Designing an antibody against a glutaredoxin-like domain

This site on a glutaredoxin-like domain from Pseudomonadota poses a problem of mixed chemistry. An exposed strand offers backbone hydrogen bonds, but greasy and acidic side chains lie close together around it, and an antibody Fv must accommodate both. All structures and binding effects described here are calculated, not measured.

Target: MMKVDPAIDLVVYGREACHLCEQMVQALKQHQSRLSFDFQVIDIDTDSQLVSRYNDKVPVLMSLSGQKEICRYYLDTSALDDYLASFR

Starting design: VH: QVQLQESGPGLVKPSETLSLTCTVSGGSISKRKFLWGWIRQPPGKGLEWIGSISYSGSTNYNPSLKSRVTISVDTSKNQFSLKMNSMTAADTAVYYCARFINPDLRVTGSSGQYMVHYWGQGTLVTVSS VL: QSALTQPPSVSGAPGQRVAISCTGSSANIGAGNYVHWYQQLPRTAPKLLIYGNVFRPSGVPDRFSGSQSGTSASLVITGLQPEDEADYFCQSWDSSLSGVVFGTGTKVTVL

The predicted pose of the binder on its target:
Amino acid sequence: MMKVDPAIDLVVYGREACHLCEQMVQALKQHQSRLSFDFQVIDIDTDSQLVSRYNDKVPVLMSLSGQKEICRYYLDTSALDDYLASFR
Amino acid sequence: QVQLQESGPGLVKPSETLSLTCTVSGGSISKRKFLWGWIRQPPGKGLEWIGSISYSGSTNYNPSLKSRVTISVDTSKNQFSLKMNSMTAADTAVYYCARFINPDLRVTGSSGQYMVHYWGQGTLVTVSS
Amino acid sequence: QSALTQPPSVSGAPGQRVAISCTGSSANIGAGNYVHWYQQLPRTAPKLLIYGNVFRPSGVPDRFSGSQSGTSASLVITGLQPEDEADYFCQSWDSSLSGVVFGTGTKVTVL
């Protein structure tokens, strides 16, 4: 059986009508032109646990497998690159 | 806290039309973010999606049921409804109303990500002469 | 395919690990559509257990986890408890049917 690659586990927690959330997503899309990765963007307003955790502190870029915050508010490309390098 | 409550008859005669209403409390049915729909479960069996409706009245139906199902919304009463024609014994089931929500911000207008966030308590509809 | 395929039943002793598969196709899970999971305790309505392949809503213990790969998904229960005895359903969207599809359901029995 062919071994399946691990899923890319980057997620942005954000909400609708959030300028910083839009900016982080745009910055991530631009960074994808230079490095290969995927990410999800989850609306925290669909999950009361996420609202309790992140409410006024969005966007947050997270690694799900490590349950680790990579950065928040603005994309930290050094932090993201360090995370992506850990898959080498 | 959003709550969903089914109402309607528990007994329907064969060939007649089932009519169920779902009353939404603790939230507005008029939000673009949600879909509203119906799911049924025959006794001892699995779940079957019947269909959904948006706040604007756009519907989507299970193809196997589409010819006899109508879902409608009444925003003034904060309600949505199911009509199912030509009922048979095979339609005996618990009927749930439900609110669907898309948790993914990237997928605007796509129905491919919707989950059932809230379920009604369900109402048993028996089809018997 | 009009439904996602799940094993009819799985069982385990308390404390054991059980896994429930949810097998779809290129028209649903394989199209990149999320898999959601529901727990149905006896004589109750289903309850959202896992959404977006992997996320646990508030109130769901961390012994429940979801994953997705290719055209399939899996729900894993570790540290199985007697209260986990229930029916479990996966759900996705089928692009070819333009509709919501549920899995066939799995009864979990705690021995």

Heavy and light chain residues carry H: and L:, target residues have no prefix, and numbering is sequential along each chain. Initially, the third heavy-chain loop lies along the strand at Val41 and Asp43, while the second light-chain loop covers Ile42 and Leu64.

What happens with histidine in place of framework residue L:Tyr51, which hydrogen-bonds to Asp47, and aspartate in place of L:Ser58, which grazes Asp47, Ser48 and Gln49? Predicted affinity falls sharply, and no reliable pose emerges. Histidine may be too short for the bond, and aspartate may repel Asp47.

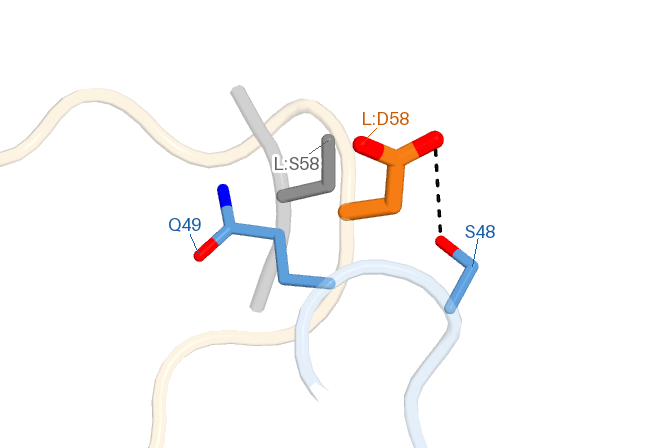
Aspartate in place of L:Ser58 near Ser48 and Gln49, with old side chains gray, new ones orange and target residues blue in all close-ups. The close-ups each come from a single predicted structure, whose polar contacts are dashed; the discussion ignores those that don't recur across predictions.

How does a candidate fare with threonine in place of H:Val107 and histidine in place of H:Gly112, third-loop residues without steady target contact? It ranks better, and both changes are kept. Neither new residue makes steady contact either, so any explanation, such as a better-shaped loop, is conjecture.

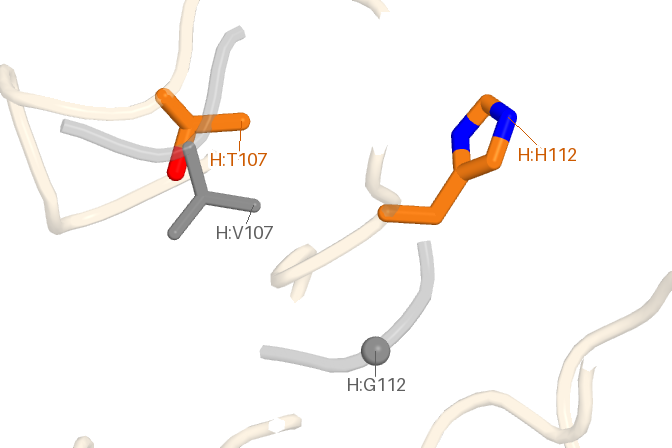
Threonine in place of H:Val107 and histidine in place of H:Gly112, with no target residue near enough to draw.

What about threonine in place of L:Tyr51, the partner of Asp47, with alanine in place of the peripheral L:Ser58? This ranks far worse than the best design so far and cannot be placed with confidence. Since alanine adds no charge, the missing tyrosine is a plausible cause common to both candidates at these positions.

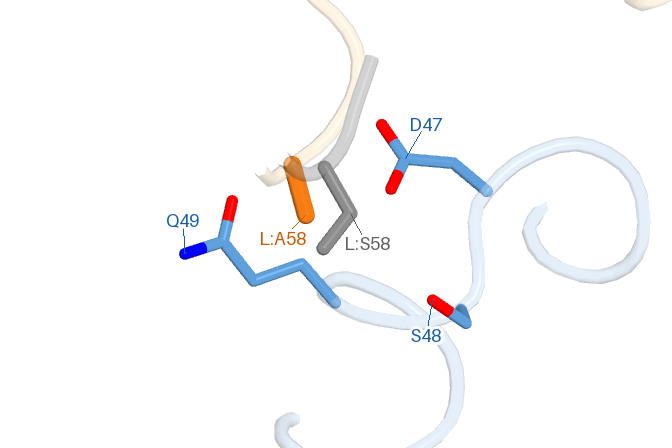
Alanine in place of L:Ser58, overlaid on the earlier pose near Asp47, Ser48 and Gln49.

H:Leu105 rests against Gly14 to Glu16 and Val41 to Asp43, bonding backbone to backbone with Val41. H:Arg106 touches Val41 and hydrogen-bonds to the Phe39 backbone. What follows from glutamate in place of H:Leu105 and asparagine in place of H:Arg106? Predicted affinity drops steeply, leaving no dependable pose. Glutamate probably suits neither Glu16 nor Asp43, and asparagine lacks arginine's reach.

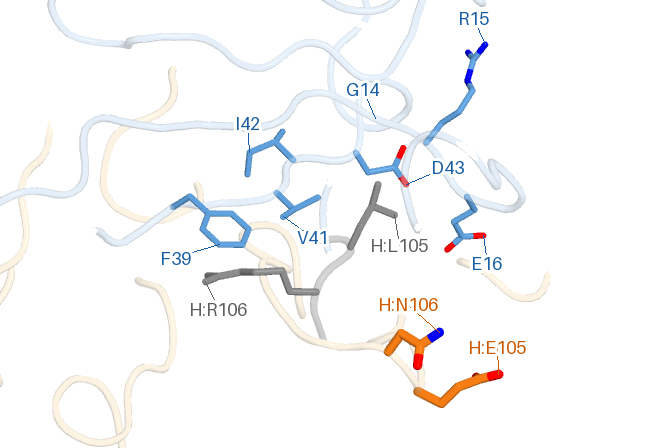
Glutamate in place of H:Leu105 and asparagine in place of H:Arg106, overlaid on the earlier pose near Glu16, Phe39, Val41 and Asp43.

What comes of histidine in place of H:Leu105, in that same niche, and proline in place of L:Val54, which brushes Gln40 and Leu64? The candidate ranks much worse, with its position unresolved. A flat, polar ring may fit the niche poorly, or proline may distort the light-chain loop.

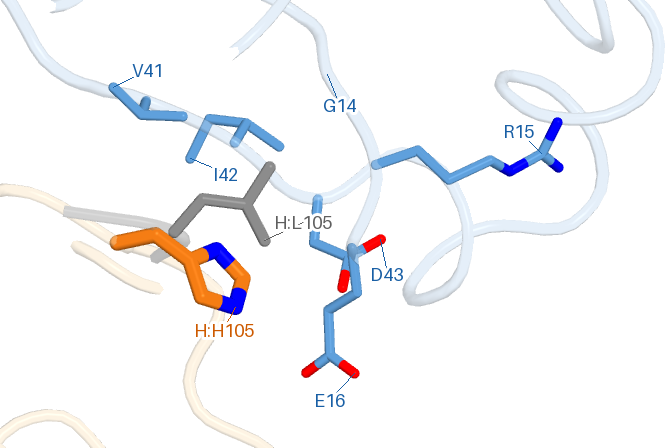
Histidine in place of H:Leu105 among Gly14 to Glu16 and Val41 to Asp43.

L:Phe55 lies against Val11, Tyr13, Gln40, Ile42 and Leu64. What is the effect of glutamine in place of L:Phe55, with lysine in place of H:Arg106 beside Phe39? Predicted affinity falls a long way, and no convincing complex forms. Glutamine probably suits this mostly greasy patch badly, while lysine keeps arginine's charge but offers fewer hydrogen bonds.

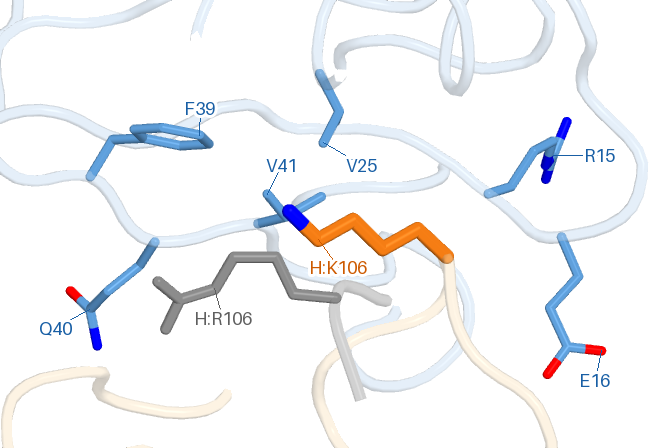
Lysine in place of H:Arg106, overlaid on the earlier pose near Glu16, Phe39 and Val41.

H:Pro103 touches Thr46 and makes a backbone bond with Asp43, while L:Tyr34, in the first light-chain loop, hydrogen-bonds to Gln40. How do glutamine in place of H:Pro103 and leucine in place of L:Tyr34 fare? The pair ranks far worse, without a trustworthy pose. Proline's ring may hold its carbonyl ready for the strand, and leucine cannot replace tyrosine's hydroxyl.

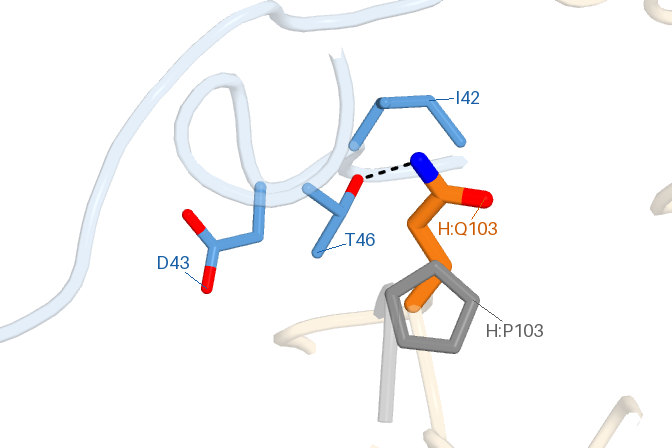
Glutamine in place of H:Pro103 near Ile42, Asp43 and Thr46.

And glycine in place of both H:Pro103 and H:Arg106, which meet the backbone at Asp43 and Phe39? A large fall in predicted affinity follows, and the pose is uncertain. Two glycines remove packing surface and probably loosen the loop.

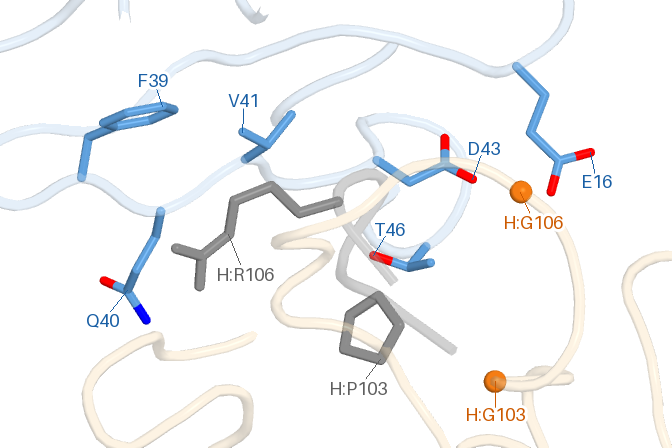
Glycine in place of H:Pro103 and H:Arg106, overlaid on the earlier pose near Phe39, Val41, Asp43 and Thr46.

What happens with methionine in place of H:Leu105, beside Val41, and isoleucine in place of L:Phe55, over Ile42 and Leu64? The result ranks far worse, with no settled arrangement. Both changes preserve hydrophobicity, so shape probably matters at one position or both.

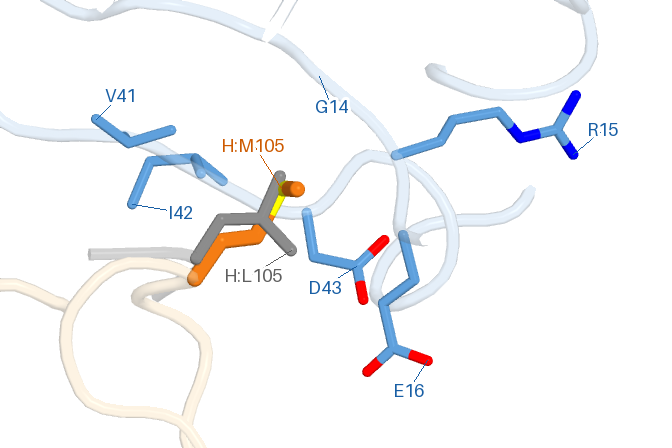
Methionine in place of H:Leu105 among Gly14 to Glu16 and Val41 to Asp43.

Where does a candidate land with glycine in place of H:Pro103, the partner of Asp43, and alanine in place of H:Asp104, which only skims Val41? Predicted affinity falls heavily, and the model finds no firm placement. Every candidate lacking this proline has done likewise, suggesting that its rigidity helps, although it is never changed alone.

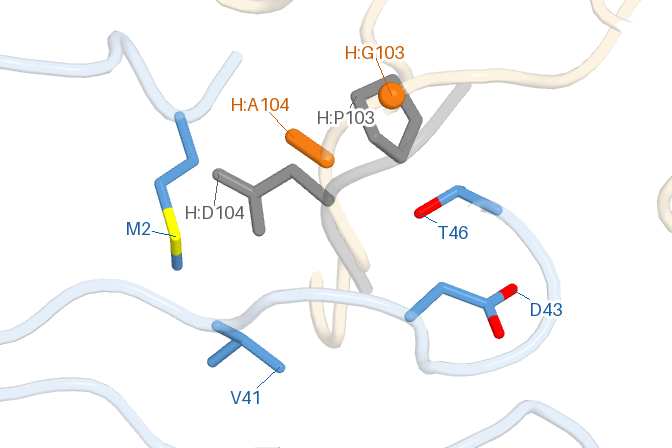
Glycine in place of H:Pro103 and alanine in place of H:Asp104 near Val41, Asp43 and Thr46.

What of isoleucine in place of H:Leu105, against the strand, with lysine in place of L:Ser58, at the edge near Asp47? This ranks much worse and yields no credible pose. Isoleucine branches closer to the backbone than leucine and may crowd the bond to Val41, though the lysine could also be responsible.

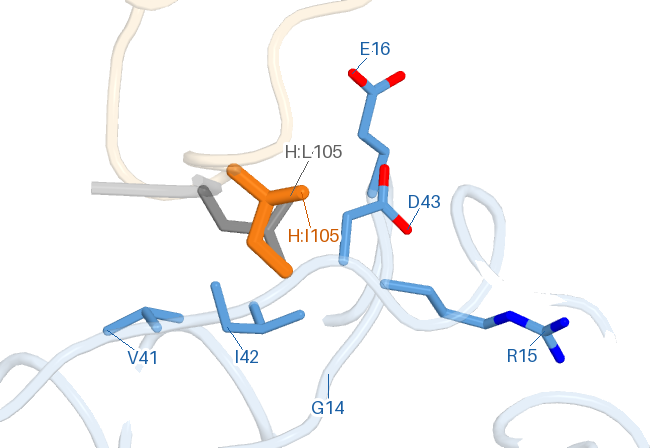
Isoleucine in place of H:Leu105, overlaid on the earlier pose among Gly14 to Glu16 and Val41 to Asp43.

What follows from glutamine in place of H:Asp104, which scarcely meets Val41, and isoleucine in place of L:Phe55, on the patch around Ile42? Predicted affinity rises, and both changes join the best design so far. H:Gln104 hydrogen-bonds to Gln40, and L:Ile55 covers Val11, Ile42 and Leu64. The pose shifts: H:Arg106 leaves Phe39 for a salt bridge and backbone hydrogen bond with Glu16, H:Thr108 meets Val25, and H:Leu105 loses Gly14. Removing a negative charge near an acidic surface may help. Since isoleucine is tolerated here, methionine becomes the likelier cause of the earlier loss in that pairing.

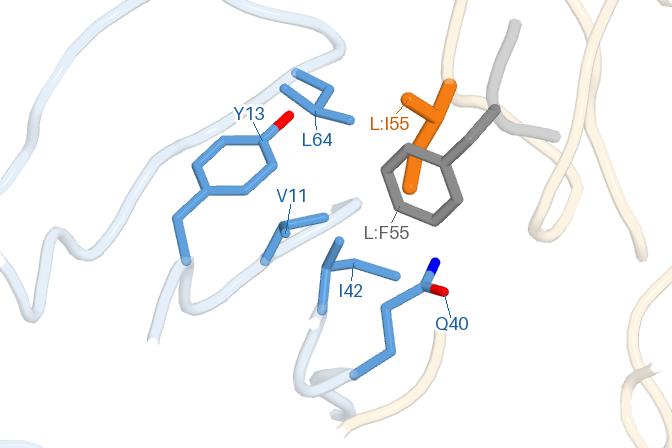
Isoleucine in place of L:Phe55 near Val11, Tyr13, Gln40, Ile42 and Leu64.

In the second light-chain loop, L:Gly52 bonds to Gln40 through its backbone, and L:Pro57 has no steady contact. How do serine in place of L:Gly52 and lysine in place of L:Pro57 compare? The candidate ranks better, and both are carried forward. L:Ser52 keeps the backbone bond and adds another hydrogen bond to Gln40, while L:Tyr51 recovers its bond to Asp47. L:Lys57 makes no lasting contact, so the serine is the more visible explanation, though not an isolated one.

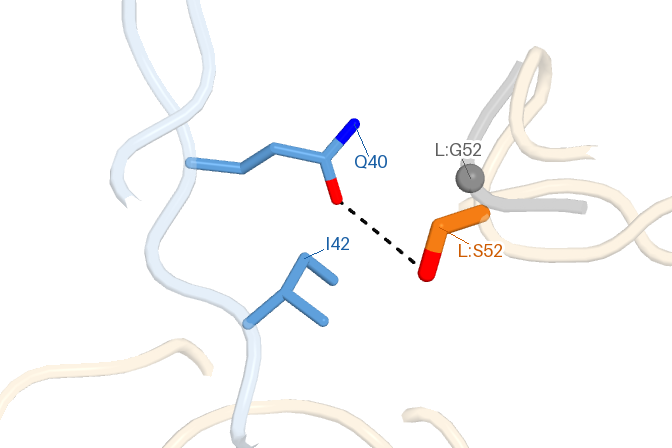
Serine in place of L:Gly52 near Gln40 and Ile42.

What happens with glycine in place of H:Gln104, now bonded to Gln40, and phenylalanine in place of H:Leu105, still paired with Val41? Predicted affinity falls sharply. H:Phe105 packs against Gly14, Arg15, Val41 and Asp43, but the Val41 backbone bond disappears, as do the Gln40 bond from H:Gln104 and the H:Arg106 salt bridge. New salt bridges from H:Lys33 to Glu16 and Asp43 do not make up for this. The bulky ring or the flexible glycine may unseat the loop.

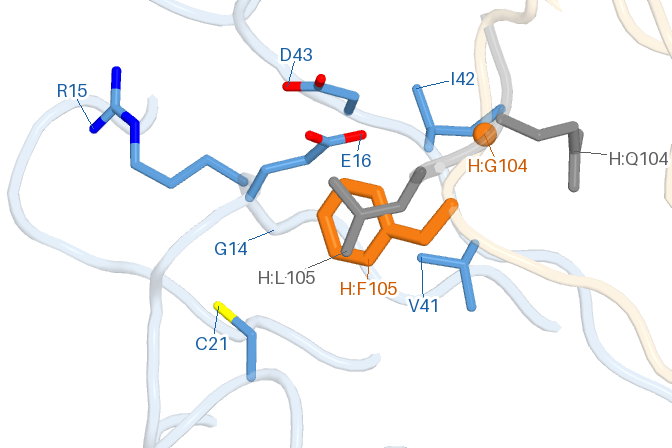
Phenylalanine in place of H:Leu105 and glycine in place of H:Gln104 near Gly14 to Glu16 and Val41 to Asp43.

How about valine in place of L:Tyr34, which leans on Gln40, and asparagine in place of L:Ser58, which now touches Gln49? This candidate ranks worse. L:Asn58 still meets Gln49, but L:Val34 hardly reaches Gln40, so lost coverage there is the likelier reason.

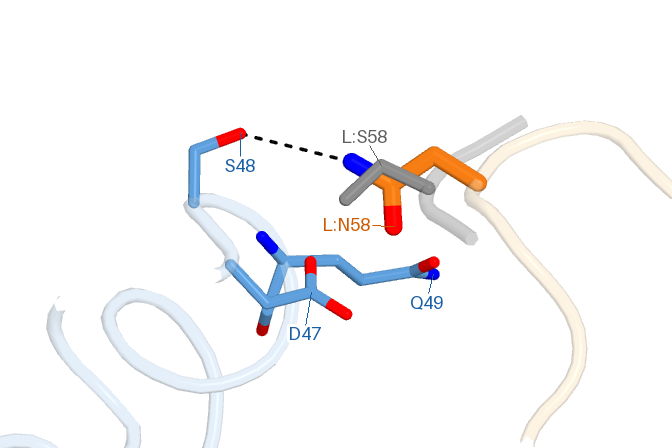
Asparagine in place of L:Ser58 near Asp47, Ser48 and Gln49.

The best design overall carries H:Gln104, H:Thr107, H:His112, L:Ser52, L:Ile55 and L:Lys57. It ranks far better than the start, with a confidently predicted interface.

Final design: VH: QVQLQESGPGLVKPSETLSLTCTVSGGSISKRKFLWGWIRQPPGKGLEWIGSISYSGSTNYNPSLKSRVTISVDTSKNQFSLKMNSMTAADTAVYYCARFINPQLRTTGSSHQYMVHYWGQGTLVTVSS VL: QSALTQPPSVSGAPGQRVAISCTGSSANIGAGNYVHWYQQLPRTAPKLLIYSNVIRKSGVPDRFSGSQSGTSASLVITGLQPEDEADYFCQSWDSSLSGVVFGTGTKVTVL

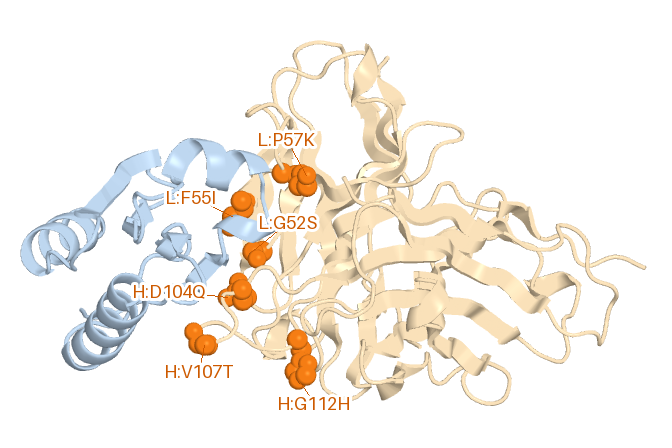
The final complex, with the target pale blue, the binder pale orange and side chains differing from the start as orange spheres.

The predictions favor a loop paired with the target's strand, with rigid H:Pro103 bonding to Asp43 and H:Leu105 bonding to Val41 while filling the neighboring niche. They favor neutral hydrogen-bonding side chains around Gln40, from H:Gln104 and L:Ser52, with the ring of L:Tyr34 alongside. The acids are met by long side chains, H:Arg106 at Glu16 and L:Tyr51 at Asp47, and the Ile42 and Leu64 patch by a hydrophobic one such as L:Ile55.

Because changes come in pairs, individual blame remains an inference. Still, the predictions argue against replacing H:Leu105 even with a close relative, loosening its loop with glycine, shortening either tyrosine or the arginine, or putting a polar side chain on the greasy patch.